The starting design was a 66-residue, three-helix minibinder that lay across the helices of a winged helix-turn-helix transcriptional regulator from the Terrabacteria group.

Target: MDESLRAVADPTRRAILRLVRDGELPAGEIAMHFPSISRPAVSQHLRVLTDAGLVDVRPQGNRRLYRWRREGLRDAAAFVDELWSDRLARLKAAAEREEWPERGRAARAHERSSKKERRR

Starting binder: SELRKIVKKLFKEAFGYELEDEEEIEKYVEIGRIVKKVAKKEGLSKEEAKELFIPLAKKKILADLQ

Predicted complex (target, then binder):
Amino acid sequence: MDESLRAVADPTRRAILRLVRDGELPAGEIAMHFPSISRPAVSQHLRVLTDAGLVDVRPQGNRRLYRWRREGLRDAAAFVDELWSDRLARLKAAAEREEWPERGRAARAHERSSKKERRR
Amino acid sequence: SELRKIVKKLFKEAFGYELEDEEEIEKYVEIGRIVKKVAKKEGLSKEEAKELFIPLAKKKILADLQ
Repeated sequence: MDESLRAVADPTRRAILRLVRDGELPAGEIAMHFPSISRPAVSQHLRVLTDAGLVDVRPQGNRRLYRWRREGLRDAAAFVDELWSDRLARLKAAAEREEWPERGRAARAHERSSKKERRR
Repeated sequence: SELRKIVKKLFKEAFGYELEDEEEIEKYVEIGRIVKKVAKKEGLSKEEAKELFIPLAKKKILADLQ
């Protein structure tokens, strides 16, 4: 399993990434955006993101600044696409058609009508 | 609710995260509903349905981030 996808399965970690998408923030400022979460928990989230290659850390004096490393997630998305077999791709496409009903009707409705009765 | 339990279990098995937030749970339950419908229509086994859910959930995780 891709370490990056496991890291971002947590919605709090996704929110942290979005927060540092366009700029750098120290851990204390990041924590202010998540008041229901302890400061040690925020630090652990940042460690998980850093270890997964999704966040870079830059020292600034006595502080550490965190920012999103976009390359880490882009690589993970490409890797996931490479792992899926042709069969999974067909089933995935079928599932996506259920959300887009216009196309799903073609082949399967045709087979039902010809085996109607066996009495006569 | 049975579907919710199944979806939470699959998500934890696949991604190591226990879904607790109701808004998040509902996102993946919606995927579970679609997978259940396709599985019934196509005659998929339980394992095949799980193999369909996981890549759809991965795609949803990535879309929510981007």

Binder helix 3 ran from target L91 and W84 to a hydrophobic patch formed by V8, L17, W68 and L73, where binder L65 sat. Binder F11, F15 and Y17 gathered around target A9, and binder E24 paired with target R14. All structures and outcomes here were computed, and none was checked by experiment. Each trial added mutations to the baseline, the best design up to that point.

Trial 1 made L to V at position 52, P to A at 55 and K to E at 59, and was predicted to be beneficial. Binder K59 had faced the like charge of target K92, whereas E59 formed a salt bridge with it, though now near acidic target E96. Binder A55 touched target L88 as well as W84, and V52 stayed on target L91. Charge matching and removing a helix proline may both have helped. This became the baseline.

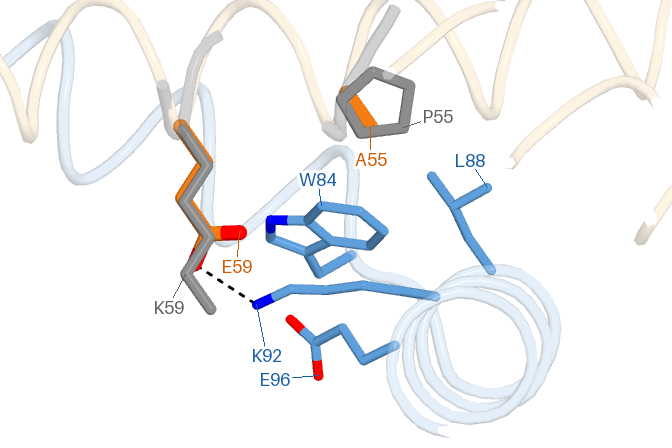
K to E at 59 and P to A at 55 by target W84, L88, K92 and E96, with old side chains gray, new ones orange and target residues blue. Dashes in these pictures mark polar contacts in a single prediction; some don't hold up in repeat predictions, and the text doesn't count them.

Trial 2, with E to F at position 48, L to D at 56 and L to V at 65, underperformed in silico. The shorter binder V65 no longer reached target W68, and F48 traded a salt bridge to target R87 for packing. Binder D56 put a charge against target W84, probably a poor match.

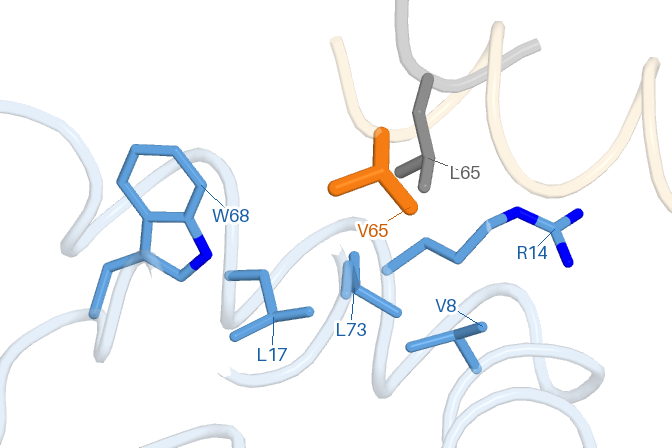
L to V at 65 among target V8, R14, L17, W68 and L73.

In trial 3, F to V at position 11, E to Q at 24 and E to I at 48 were predicted to be strongly deleterious. No reliable pose emerged. Binder F11 had covered target A9 and E24 had paired with target R14, so lost bulk or lost charge could have been responsible.

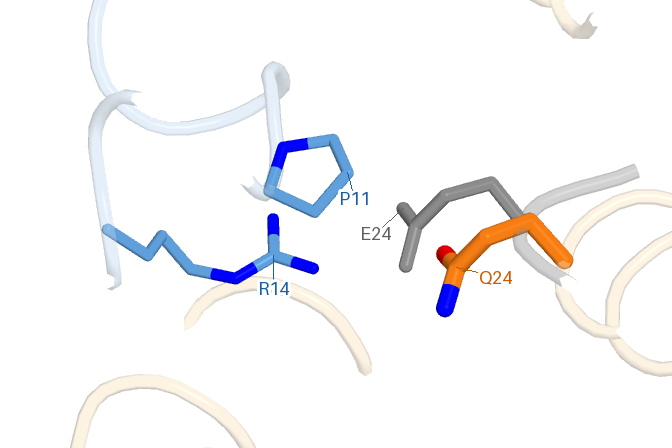
E to Q at 24 near target P11 and R14.

Trial 4 combined K to A at position 58, K to Q at 60 and L to I at 65, and outperformed the baseline by a wide margin in silico. Binder I65 kept leucine's partners, Q60 had no steady contact, and A58 kept target L5 while leaving V80. Binder F15 gained target M1 and L5. Shedding a lysine from a hydrophobic surface may have helped, though no mutation was isolated. All three were carried forward.

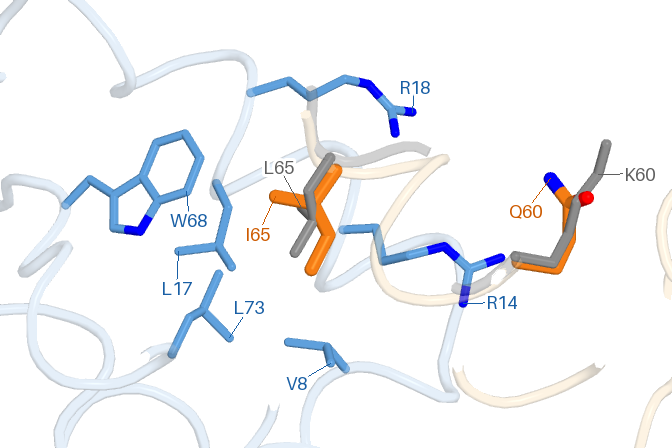
L to I at 65 and K to Q at 60, with target V8, R14, L17, W68 and L73.

Trial 5 introduced Y to E at position 17, A to L at 55 and A to V at 58, a set predicted to be deleterious. Binder E17 gained a salt bridge to target R13, but lost the ring's packing on target D10 and P11 and put its charge near D10. Binder L55 lost target L83 despite being larger, while V58 reached target V80.

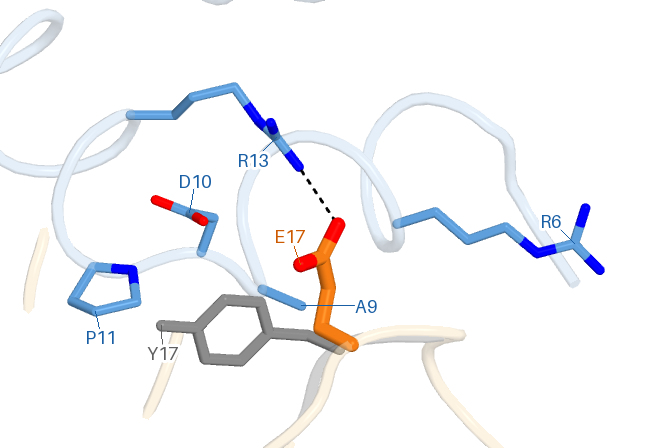
Y to E at 17 beside target A9, D10, P11 and R13.

For trial 6, F to W at position 15, E to A at 42 and D to G at 64 underperformed in silico. Binder W15 left target M1 and A9 for F79 and L83. The other two mutations removed salt bridges to target R90 and R14, plausibly a cost on such an arginine-rich surface.

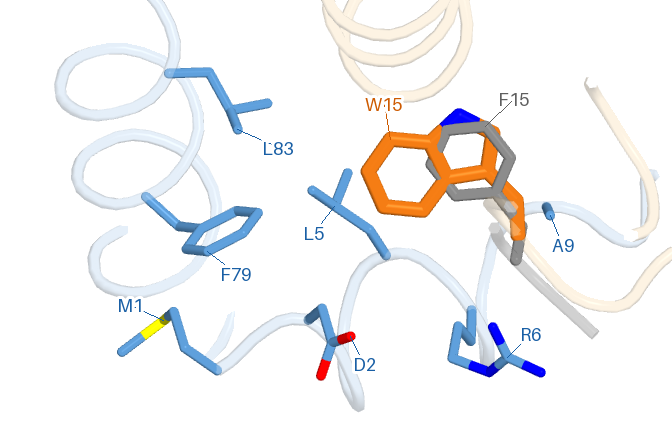
F to W at 15 with target M1, L5, A9, F79 and L83.

Trial 7 paired R to K at position 4 with K to E at 41 and was predicted to be beneficial. The contacts did not explain it: position 4 had no steady partner either way, and binder E41 sat near the like charge of target E98. The pair joined the baseline.

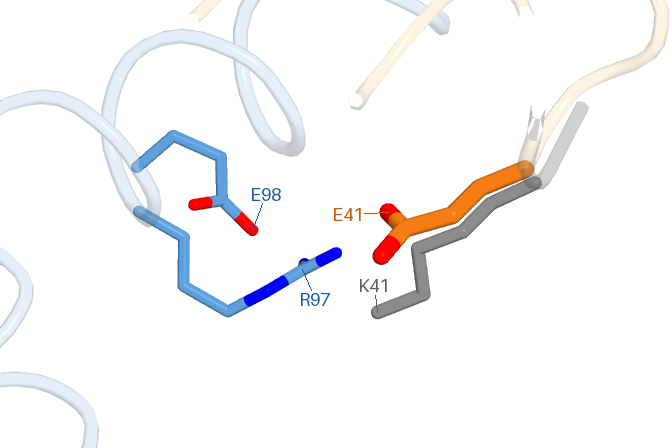
K to E at 41 near target R97 and E98.

Trial 8, E to V at position 24 with D to L at 64, underperformed badly in silico. Both binder acids had formed salt bridges with target R14. Binder L64 still packed against it, but V24 lost steady contact with the target. The arginine seemed to need a countercharge that hydrophobic packing could not replace.

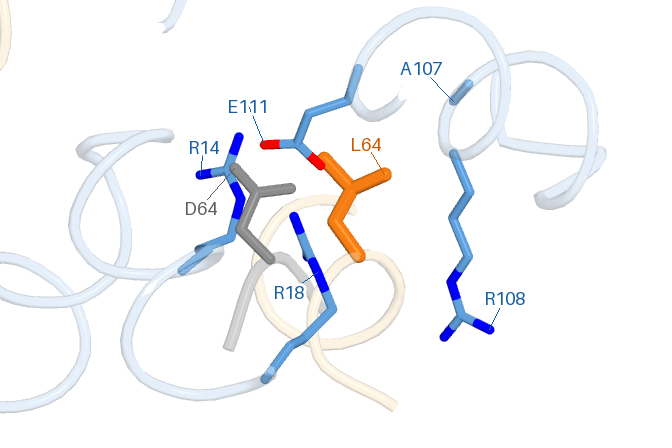
D to L at 64 beside target R14 and R18.

In trial 9, F to L at position 15, Y to F at 17 and E to K at 51 were predicted to be deleterious. Binder F17 kept tyrosine's contacts, while L15 exchanged target A9 for L5. The charge reversal at binder 51 removed a salt bridge to target R87 and most of the packing on L88, a likely contributor.

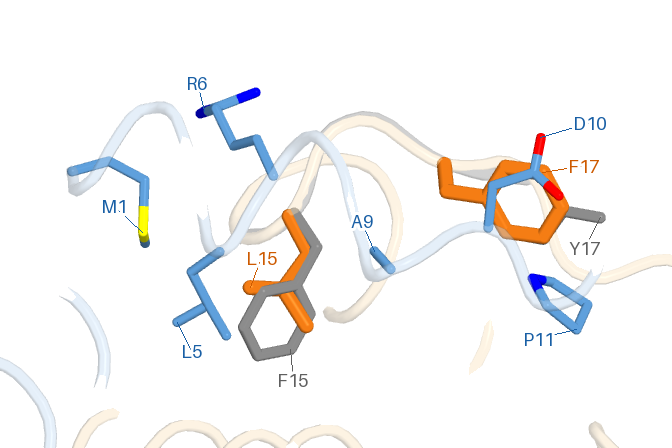
Y to F at 17 and F to L at 15 around target M1, L5, A9, D10 and P11.

Trial 10 brought Y to V at position 17, A to K at 55 and A to L at 57, and underperformed in silico. Binder V17 retained only target A9, losing D10 and P11. Binder K55 added a hydrogen bond to the backbone of target L83, but placed a charged residue on hydrophobic surface. Position 57 stayed out of steady contact.

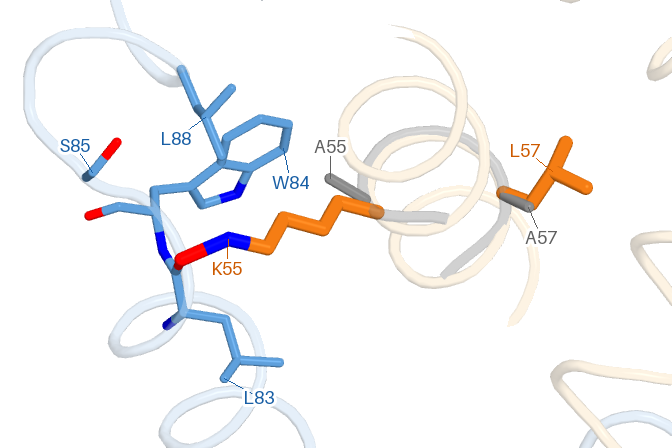
A to K at 55 and A to L at 57, with target L83, W84 and L88.

A strongly deleterious prediction followed E to Y at position 42, A to V at 55 and A to S at 58 in trial 11. Binder Y42 packed on target A94, giving up the R90 salt bridge and L91 contact. Binder V55 kept alanine's partners and S58 added target V80, but both residues favor helices less than alanine, which may have mattered.

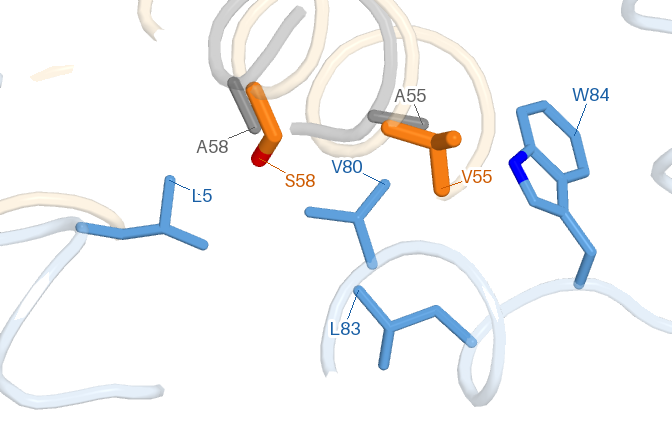
A to V at 55 and A to S at 58 against target L5, V80, L83 and W84.

Trial 12 made L to M at position 44, E to D at 59 and L to Y at 62, and underperformed heavily in silico. In this baseline, binder E59 packed on target V80 and W84 and hydrogen-bonded to W84. The shorter D59 paired with target K92 instead. Binder Y62 left target L5 for L73, and I65 lost target L17, suggesting that the ring disturbed the fit. Binder M44 stayed on target L91.

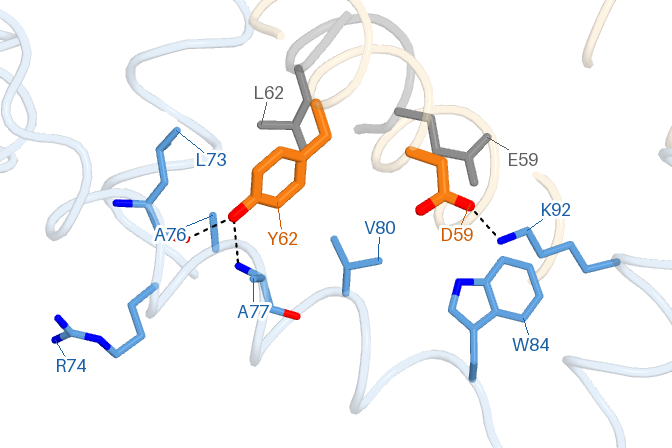
L to Y at 62 and E to D at 59, with target L73, A76, A77, V80, W84 and K92.

Trial 13, with F to Y at position 15, E to Y at 51 and E to W at 59, was predicted to be highly deleterious. All three rings found packing partners, but binder 51 lost its salt bridge to target R87 and 59 its hydrogen bond to target W84. Bulk apparently could not stand in for those polar interactions.

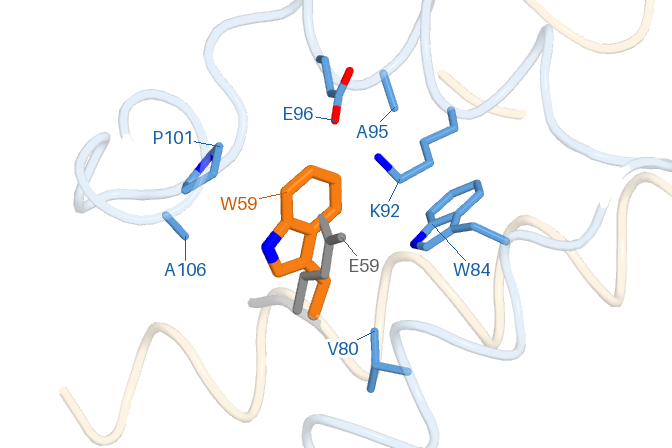
E to W at 59 by target V80, W84 and K92.

In trial 14, F to Y at position 15, A to L at 55 and L to Y at 56 underperformed in silico. Binder Y56 left target W84 and A95 for W100, perhaps too large for its old site. Binder L55 gained no partner, and Y15 swapped target M1 for L5.

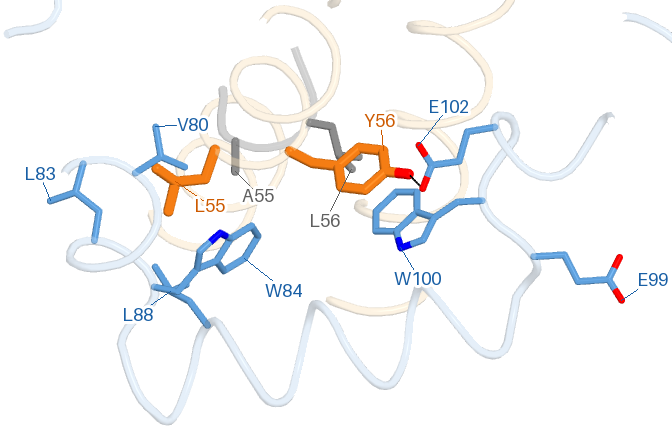
L to Y at 56 and A to L at 55, with target L83, W84 and W100.

Trial 15 combined E to I at position 24, L to M at 44 and I to L at 61, and the predicted effect was severely deleterious. Binder I24 kept target P11 but could not form the R14 salt bridge, echoing trial 8. Binder L61 shifted from target V8 toward R14, while M44 held target L91.

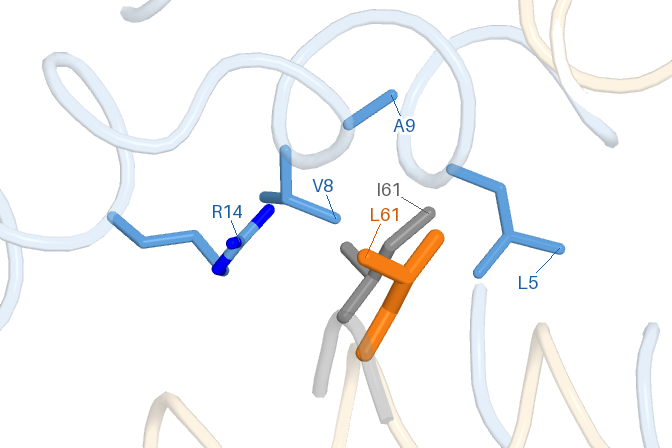
I to L at 61 near target V8, A9 and R14.

For trial 16, Y to K at position 17, E to D at 24 and D to Y at 64 underperformed drastically in silico. The model could not place the binder with confidence. One acidic partner of target R14 had been shortened and the other removed, along with the ring covering target P11, so several causes were possible.

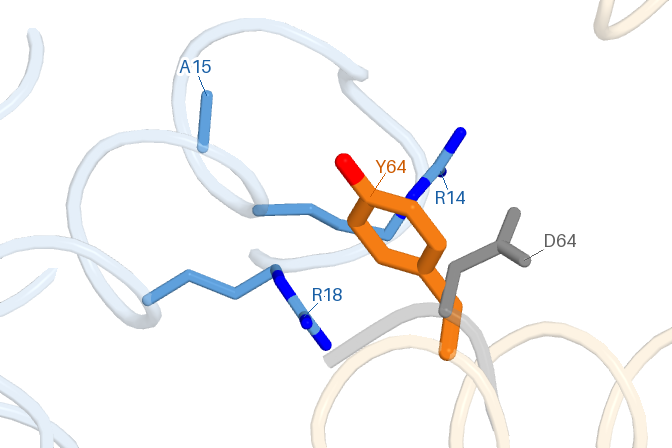
D to Y at 64 beside target R14, A15 and R18.

Trial 17 made L to W at position 44, E to D at 48 and E to L at 51, and was predicted to be deleterious. Binder W44 spread over target R87, L88 and L91, and D48 took over the R87 salt bridge. These gains may not have offset binder L51 only grazing target L88 and E42 losing target L91.

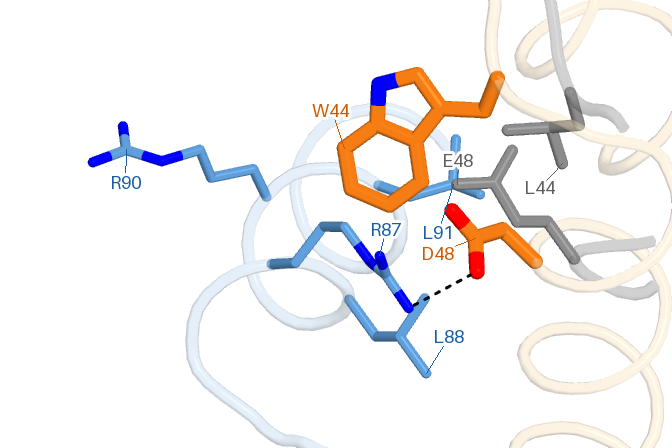
L to W at 44 and E to D at 48, with target R87, L88, R90 and L91.

In trial 18, Y to G at position 17, I to D at 34 and E to S at 59 greatly underperformed in silico. No dependable pose remained. The mutations removed the side chains that had lain on target P11 and W84, and put an acid where binder I34 had packed on target E98 and E99, possibly causing repulsion.

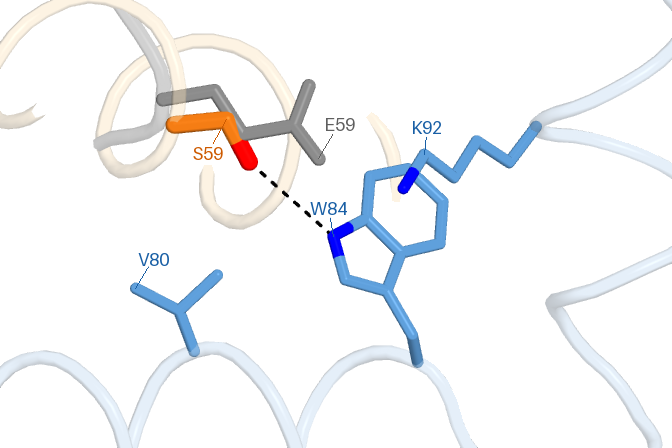
E to S at 59 near target V80, W84 and K92.

Trial 19 paired I to V at position 34 with I to L at 65 and was predicted to be neutral. Binder L65 lost target V8 but kept the rest of the patch, and V34 exchanged target E99 for W100. This suggested that isoleucine at 65 was not the main source of the gain in trial 4. The baseline stayed unchanged.

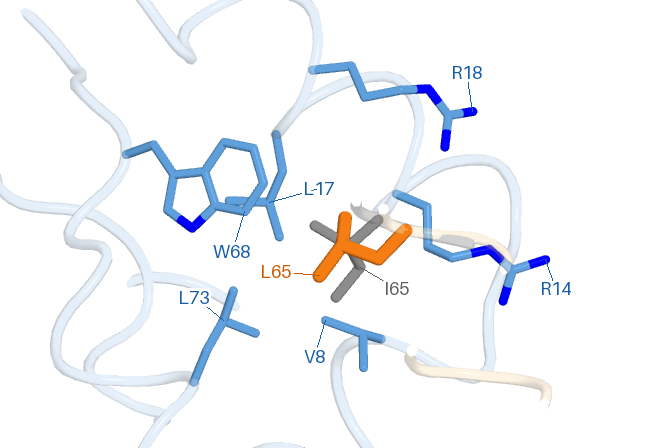
I to L at 65 among target V8, R14, L17, W68 and L73.

The best design was the one from trial 7, which also carried the mutations of trials 1 and 4. It far outperformed the start in silico, with a confidently predicted interface.

Final binder: SELKKIVKKLFKEAFGYELEDEEEIEKYVEIGRIVKKVAKEEGLSKEEAKEVFIALAAEQILADIQ

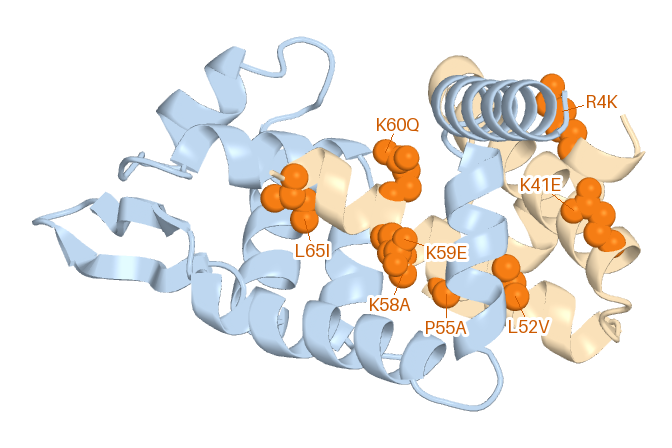
The final complex, with the target pale blue, the binder pale orange and side chains that differ from the start as orange spheres.

Because mutations always came in groups, the lessons for single positions are inferences. The predictions favored a hydrophobic helix 3, with I or L at binder 65 in the target's L17, W68 and L73 patch, I61 on target V8 and A9, L62 on target L5, and L56 on target W84. Alanine suited binder 55 and 58, and F11, F15 and Y17 supplied aromatic cover around target A9.

The predictions also favored acids facing the target's arginines: binder E24 and D64 at R14, E42 at R90 and E51 at R87. Binder E59 offered both packing and a hydrogen bond to target W84. They argued against trading those acids for hydrophobic residues, removing the ring at binder 17, enlarging 55 or 58, or putting tyrosine at 56 or 62, even when the change brought new contacts.